Scientist: The target is a bacterial YlxP-like protein: MIVGLCRVELRVPMSQSLKNKRGVLKSMINRIKNRFNVSISEVAKHDDLKLASLGIVTVSCDRIYVEKLLNKVLDYIEANYIEVQLLDESIEFI

The starting antibody Fv, numbered sequentially along each chain, is: VH: EVQLVESGGGLVQPGGSLRLSCAASGFTFEEFAMNWVRQAPGKGLEWVGQILKKSEGGTTHYAESVKGRFTISRDDSKNSLYLQMNSLKTEDTAVYYCARTSRLPGLGFRYWGQGTTVTVSS VL: DIVMTQTPLSLSVTPGQPASISCKSSQSLVDEDGYSGLNWVLQKPGQSPQRLIYEASNRSSGVPDRFSGSGSGTDFTLKISRVEAEDVGVYYCMQSYSLPTFGQGTKLEIK

Structure prediction before any mutation:
Amino acid sequence: MIVGLCRVELRVPMSQSLKNKRGVLKSMINRIKNRFNVSISEVAKHDDLKLASLGIVTVSCDRIYVEKLLNKVLDYIEANYIEVQLLDESIEFI
Amino acid sequence: EVQLVESGGGLVQPGGSLRLSCAASGFTFEEFAMNWVRQAPGKGLEWVGQILKKSEGGTTHYAESVKGRFTISRDDSKNSLYLQMNSLKTEDTAVYYCARTSRLPGLGFRYWGQGTTVTVSS
Amino acid sequence: DIVMTQTPLSLSVTPGQPASISCKSSQSLVDEDGYSGLNWVLQKPGQSPQRLIYEASNRSSGVPDRFSGSGSGTDFTLKISRVEAEDVGVYYCMQSYSLPTFGQGTKLEIK
Repeated sequence: MIVGLCRVELRVPMSQSLKNKRGVLKSMINRIKNRFNVSISEVAKHDDLKLASLGIVTVSCDRIYVEKLLNKVLDYIEANYIEVQLLDESIEFI
Repeated sequence: EVQLVESGGGLVQPGGSLRLSCAASGFTFEEFAMNWVRQAPGKGLEWVGQILKKSEGGTTHYAESVKGRFTISRDDSKNSLYLQMNSLKTEDTAVYYCARTSRLPGLGFRYWGQGTTVTVSS
Repeated sequence: DIVMTQTPLSLSVTPGQPASISCKSSQSLVDEDGYSGLNWVLQKPGQSPQRLIYEASNRSSGVPDRFSGSGSGTDFTLKISRVEAEDVGVYYCMQSYSLPTFGQGTKLEIK
């Protein structure tokens, strides 16, 4: 059993309120949940006007599959959400 | 995991040529700009050049010290970055690192390889 | 080219004591959005470089919170609140506002 954990640091640079940031993130998170077999949540920086930390997890018996899936999620965010900047990411396997 | 593995270093005489390779894994190679950085023995880090992702035109940029002599290329189907070094000088003696950018410009180099050593000596 | 100047170039610190490294750029590193393209990079003995800090003050994933970066524009500082033995190595500031350039490096040693 391989558990993949992806930690992501994001910025919503055009955000002007916490409501605005959270709306952008909620929409994105819901689309990711519907498209990819992952669990995803905002896990830190909830009160920052522009920054957010996300946690993304998935499980499989195949490490290469887990790694490719998590990279596809990151690529999807970059390609489909111009209002969101990916600042940093890391993937670890448990 | 992200891995960058350089190869092709060695001993070469001044005026000679050498081609370095960097094999990448653990990420979608075509989605990132790639860089070469070098470190002369006992010296600091020096940026050598970059190649942008193909979707941004695959444009290259070079440090003035190597411009006209070095050529950076990439093969996205092989997840590989290359550095062709021509007209080598003794001051090109260094460890050469490949480095992957962050997804945004301005955030530096998120991942580095282990380096390959180039020695230019008569 | 943007010139990056580090001080000091060498630093010897008793374990548990703080350390501070200064970096000055020959021109402003602030982009159109107000962020400074200044990074801190550590090279431990016998290892490849690793990014510690991006955009002047953001720690990379896995970097301990005893490391902190500050500054904007042309003047930047890296601080280590309590130096540990594993912190030895050479610290570089690096600008990625334009085509990258590095400072000369600051060698940190334990005394």

Colleague: All structures and effects on binding described here are computed, not measured.

Scientist: What happens with asparagine in place of H:Gly26, in the heavy chain's CDR-H1?

Colleague: Predicted binding is greatly reduced. The glycine backbone hydrogen-bonds to target Asn71, whereas the candidate cannot be placed reliably on the target. Asparagine may disturb the loop's local fit, but there are no trustworthy new contacts to show how.

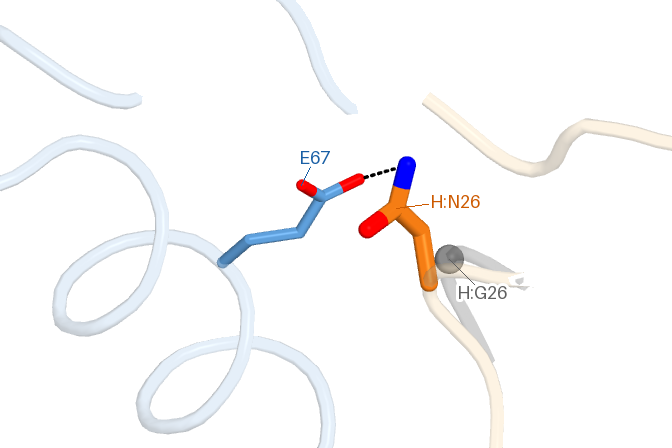
Asparagine in place of H:Gly26 is shown with target Glu67, with the old residue gray, the new one orange and the target blue. These views use one predicted model apiece and draw its polar contacts as dashes; the text follows the consensus of the predictions, so the two can differ.

Scientist: And asparagine in place of H:Leu107, in CDR-H3?

Colleague: Computed binding goes down sharply. Leucine rests against target Leu87, and with asparagine no dependable binding arrangement emerges. A polar amide is probably a poor substitute in this hydrophobic contact, since burying it costs hydrogen bonds to water.

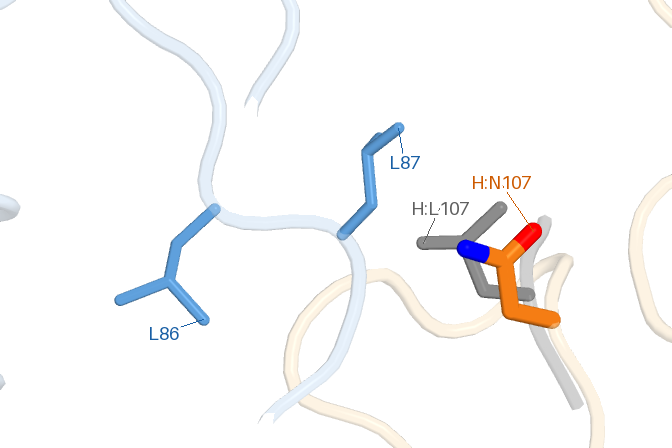
Asparagine in place of H:Leu107 is shown with target Leu86 and Leu87.

Scientist: What about serine in place of H:Thr28 in CDR-H1, with glycine in place of H:Leu104 in CDR-H3?

Colleague: The pair is predicted to impair binding. Serine keeps threonine's hydrogen bond to target Asp75, but glycine gives up leucine's packing against target Gln85 and only grazes Leu86. Elsewhere, L:Tyr35 on the light chain gains a hydrogen bond to target Arg11. Lost packing is a plausible cause, though the two replacements are not separated.

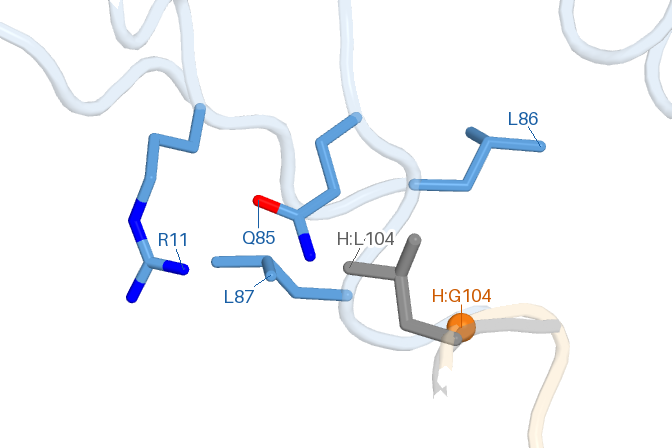
Glycine in place of H:Leu104 is shown with target Arg11, Gln85, Leu86 and Leu87.

Scientist: Suppose CDR-H1 takes arginine in place of H:Phe27 and valine in place of H:Thr28?

Colleague: Predicted binding falls steeply. The phenylalanine only brushes target Asn71, the threonine bonds to target Asp75, and the candidate's placement is too uncertain to read new contacts. Valine lacks the hydroxyl for that bond, and removing an aromatic ring could unsettle the loop, so either may contribute.

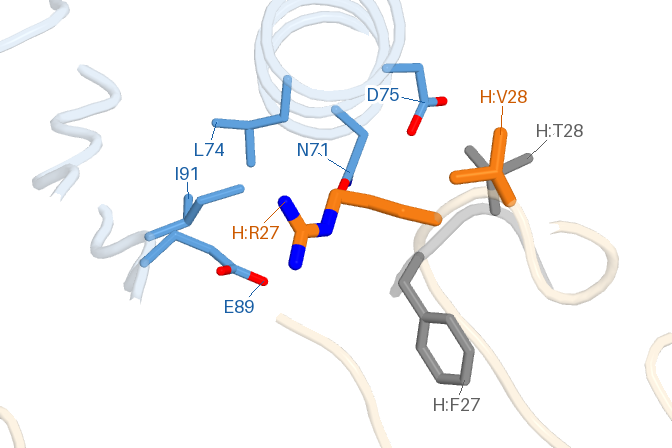
Arginine in place of H:Phe27 and valine in place of H:Thr28 are overlaid on the parent's pose, with target Asn71, Leu74, Asp75, Glu89 and Ile91.

Scientist: In the same loop, how does asparagine in place of H:Glu31 fare?

Colleague: Predicted binding is improved. The glutamate sits near target Glu78, putting two negative charges together. Neutral asparagine instead hydrogen-bonds to target Asp75, so it likely both relieves repulsion and adds a partner for this acidic helix. This candidate takes over from the starting design as the parent sequence.

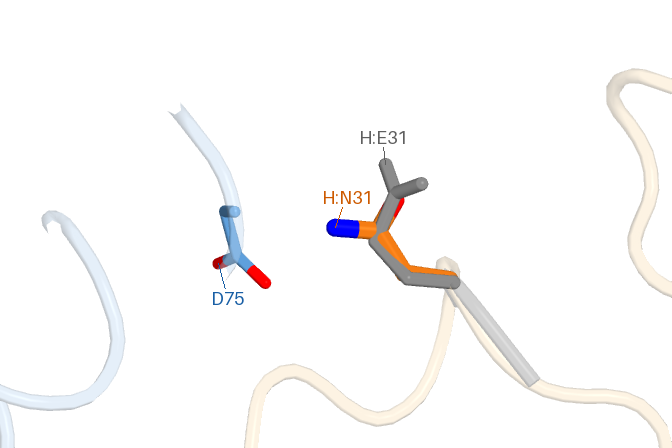
Asparagine in place of H:Glu31 is shown with target Asp75.

Scientist: What comes of glycine in place of H:Arg110 in CDR-H3, plus arginine in place of L:Ser61 in CDR-L2?

Colleague: Computed binding goes down. H:Arg110 lies against target Asp88, forms a salt bridge with it and hydrogen-bonds to the backbone of target Glu89; glycine makes no lasting contact. L:Arg61 keeps serine's backbone bond to Asp88 and adds a salt bridge there, while trading a hydrogen bond to target Ser90 for packing. H:Tyr111 picks up a bond to the Glu89 backbone. The new contacts apparently do not compensate, but neither replacement can be blamed alone.

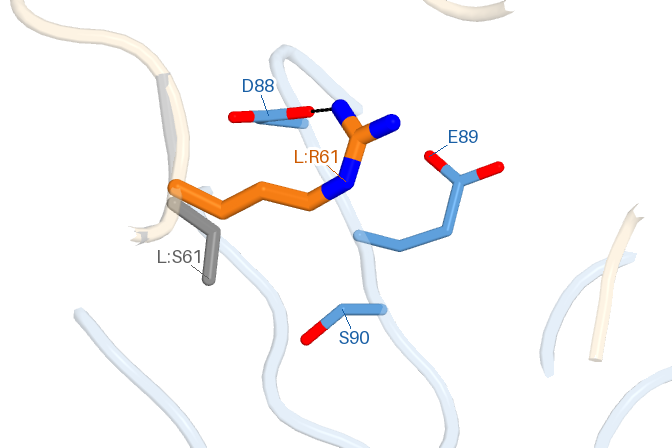
Arginine in place of L:Ser61 is shown with target Asp88, Glu89 and Ser90.

Scientist: And tyrosine in place of both H:Arg100, in CDR-H3, and L:Ser61?

Colleague: That is predicted to impair binding severely. In the parent sequence, the arginine pairs with target Glu89 and the serine bonds to target Asp88 and Ser90. The candidate yields no reliable complex. Losing a charge pair, crowding a small residue's site with a ring, or both could be responsible.

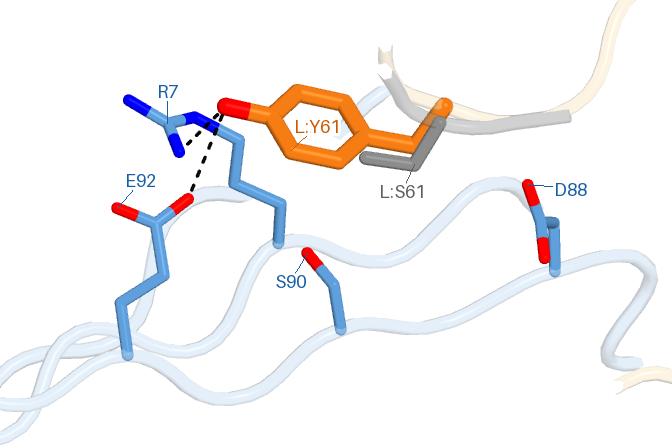
Tyrosine in place of L:Ser61 is shown with target Arg7, Asp88, Ser90 and Glu92.

Scientist: What does lysine in place of H:Arg110 do?

Colleague: Predicted binding is essentially unchanged. Lysine, also long and positive, reproduces the packing and salt bridge at target Asp88 and the bond to the target's Glu89 backbone. A salt bridge from H:Arg103 to Glu89 disappears without evident cost. The parent sequence keeps arginine.

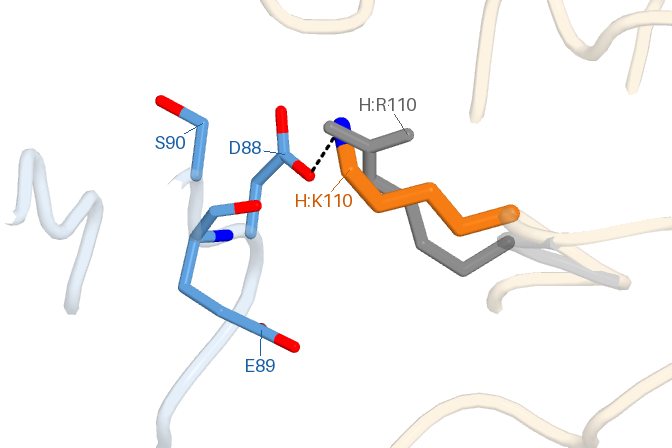
Lysine in place of H:Arg110 is shown with target Asp88, Glu89 and Ser90.

Scientist: How about glutamine in place of H:Gly26 with asparagine in place of H:Arg110?

Colleague: Together they reduce predicted binding. Glutamine keeps the backbone bond to target Asn71 and adds packing and a backbone bond at target Glu67, while H:Glu1 loses its own backbone bond to Glu67. Asparagine gives up arginine's hold on target Asp88 and scarcely reaches Glu89. With contacts shifting at both sites, the cause is unresolved.

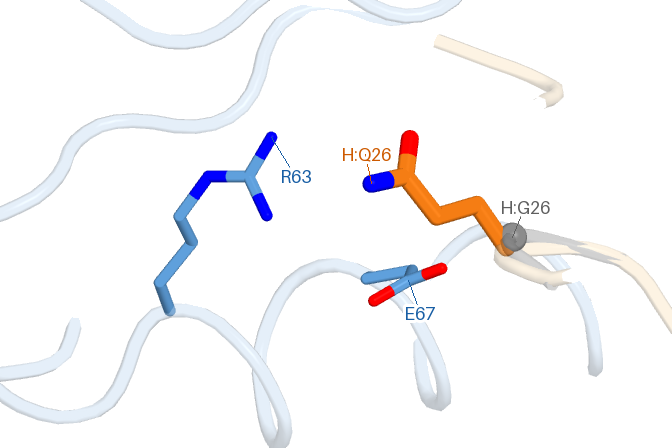
Glutamine in place of H:Gly26 is shown with target Arg63 and Glu67.

Scientist: In CDR-L2, what follows from arginine in place of L:Asn58?

Colleague: Computed binding goes up. Asparagine has no persistent contact, whereas arginine reaches target Leu51 and Leu87 and lies against them. It also comes near the like-charged target Arg11. Arginine's long side chain has a hydrocarbon portion that suits leucines, and this packing seems to outweigh any repulsion. The replacement joins the parent sequence.

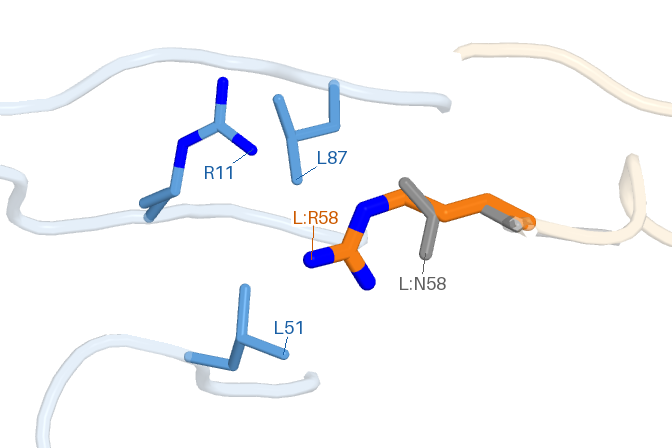
Arginine in place of L:Asn58 is shown with target Arg11, Leu51 and Leu87.

Scientist: What if lysine in place of H:Arg110 comes with glutamate in place of L:Asp33, in CDR-L1?

Colleague: Computed binding stays about level. Lysine preserves the contacts with target Asp88 and makes a bond to the target's Glu89 backbone that arginine lacks in this parent, while H:Arg103 again loses its bridge to Glu89. Glutamate hydrogen-bonds to target Gln85, where aspartate has no stable contact. The pair is not carried forward.

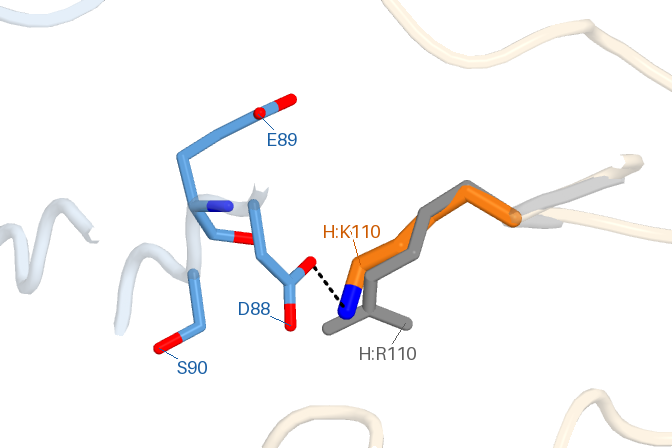
Lysine in place of H:Arg110 is shown with target Asp88, Glu89 and Ser90.

Scientist: And within CDR-L1, asparagine in place of L:Asp31 with glutamate in place of L:Asp33?

Colleague: This combination is predicted to improve binding. Glutamate, one methylene longer than aspartate, again reaches target Gln85, and H:Leu104 gains packing against target Leu86. Neither residue at L:31 contacts the target consistently. Removing its charge might help near an acidic surface or adjust the loop, but neither replacement is tested alone. Both enter the parent sequence.

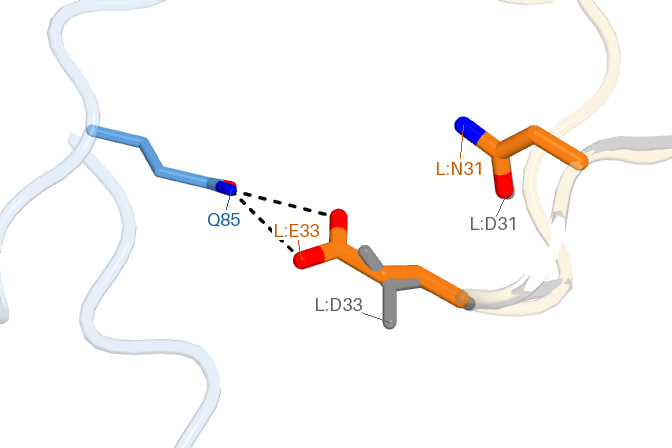
Glutamate in place of L:Asp33 and asparagine in place of L:Asp31 are shown with target Gln85.

Scientist: How does tyrosine in place of H:Arg110 compare?

Colleague: Predicted binding is much reduced. The packing and salt bridge at target Asp88 vanish, and tyrosine only skims target Glu89, although H:Arg103 gains packing there. The bulky, rigid ring may fit this site poorly, so lost charge need not be the explanation.

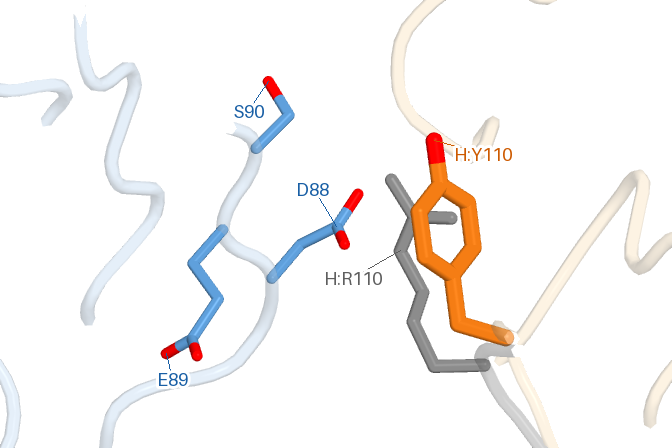
Tyrosine in place of H:Arg110 is shown with target Asp88, Glu89 and Ser90.

Scientist: And asparagine in place of H:Arg110, by itself?

Colleague: Predicted binding is about unchanged. Asparagine also loses the salt bridge and packing, making only glancing contact with target Asp88 and Glu89. The bridge therefore seems dispensable in this parent, and tyrosine's cost may come from its shape, though the contacts don't explain the difference. This also casts suspicion on H:Gln26 in the earlier pair, but that candidate has a different parent. Arginine stays.

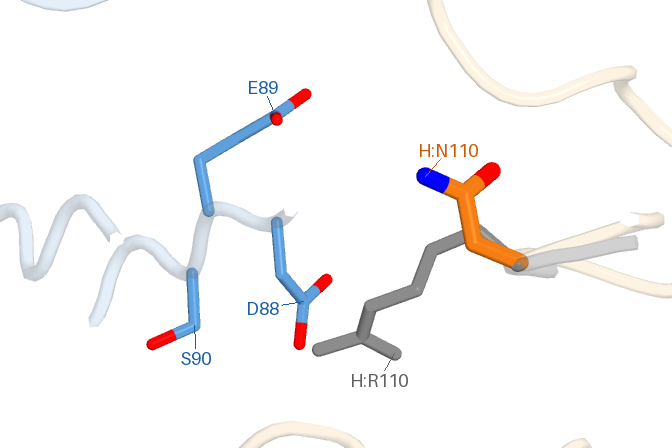
Asparagine in place of H:Arg110 is shown with target Asp88, Glu89 and Ser90.

Scientist: Back in CDR-H1, what about proline in place of H:Asn31?

Colleague: Computed binding drops. Asparagine hydrogen-bonds to target Asp75, while proline, which has no donor, makes no sustained contact. The salt bridges from H:Lys53 to target Glu78 and from H:Arg103 to target Glu89 also go, as does H:Leu104's packing against target Leu86, although H:Arg110 regains its bond to the Glu89 backbone. Proline's constrained backbone may shift the neighbouring loops. Asparagine is retained.

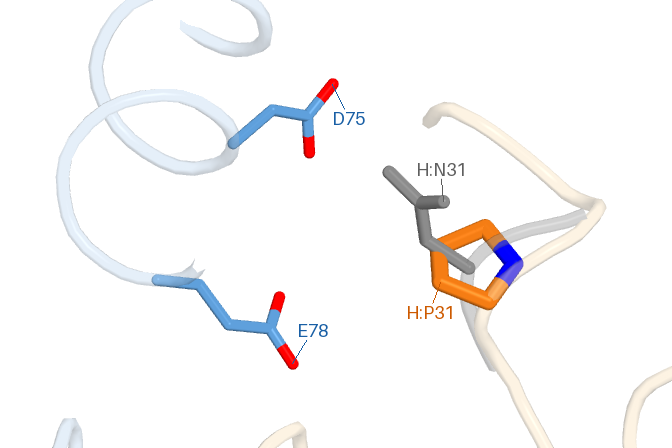
Proline in place of H:Asn31 is shown with target Asp75 and Glu78.

Scientist: Which sequence comes out best overall?

Colleague: It has asparagine in place of H:Glu31, arginine in place of L:Asn58, asparagine in place of L:Asp31 and glutamate in place of L:Asp33. Its predicted binding is greatly improved over the start, and its interface is modelled with confidence.

Its sequence is: VH: EVQLVESGGGLVQPGGSLRLSCAASGFTFENFAMNWVRQAPGKGLEWVGQILKKSEGGTTHYAESVKGRFTISRDDSKNSLYLQMNSLKTEDTAVYYCARTSRLPGLGFRYWGQGTTVTVSS VL: DIVMTQTPLSLSVTPGQPASISCKSSQSLVNEEGYSGLNWVLQKPGQSPQRLIYEASRRSSGVPDRFSGSGSGTDFTLKISRVEAEDVGVYYCMQSYSLPTFGQGTKLEIK

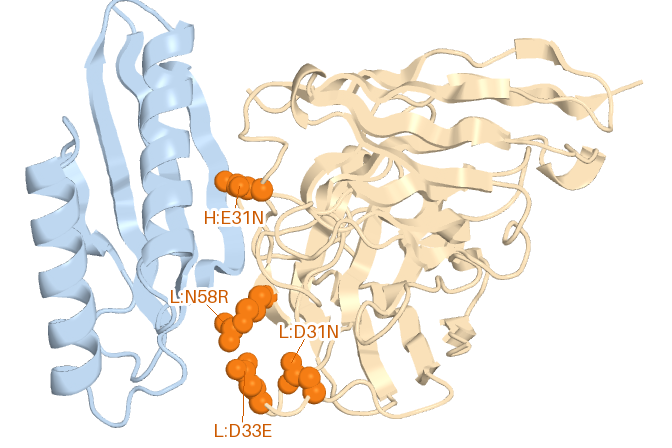
The whole final complex is shown with the target pale blue, the binder pale orange and the side chains that differ from the start as orange spheres.

Scientist: So what does this target want from a binder?

Colleague: Along the target's acidic helix, the predictions favor hydrogen-bond donors and positive charges: H:Thr28 and H:Asn31 at Asp75, H:Lys53 at Glu78, and H:Arg103 bridging both. On the target's strands, Glu89 pairs with H:Arg100 and H:Arg103, Asp88 with L:Arg51 and H:Arg110, and Arg11 with L:Glu55. Several of these contacts are untested, and not every bridge is essential, since H:110 accepts lysine or asparagine.

They also favor side chains long enough to cover the target's Gln85 to Leu87 stretch and nearby Leu51, supplied by H:Leu104, H:Leu107, L:Tyr54 and L:Arg58. In CDR-L1, they favor a glutamate reaching target Gln85 together with neutral L:Asn31.

They argue against glutamate or proline at H:31, asparagine at H:26 or H:107, and tyrosine at H:110. Removing H:Phe27, H:Arg100, H:Leu104, L:Ser61 or the hydroxyl at H:28 also looks risky, though that evidence comes only from paired replacements.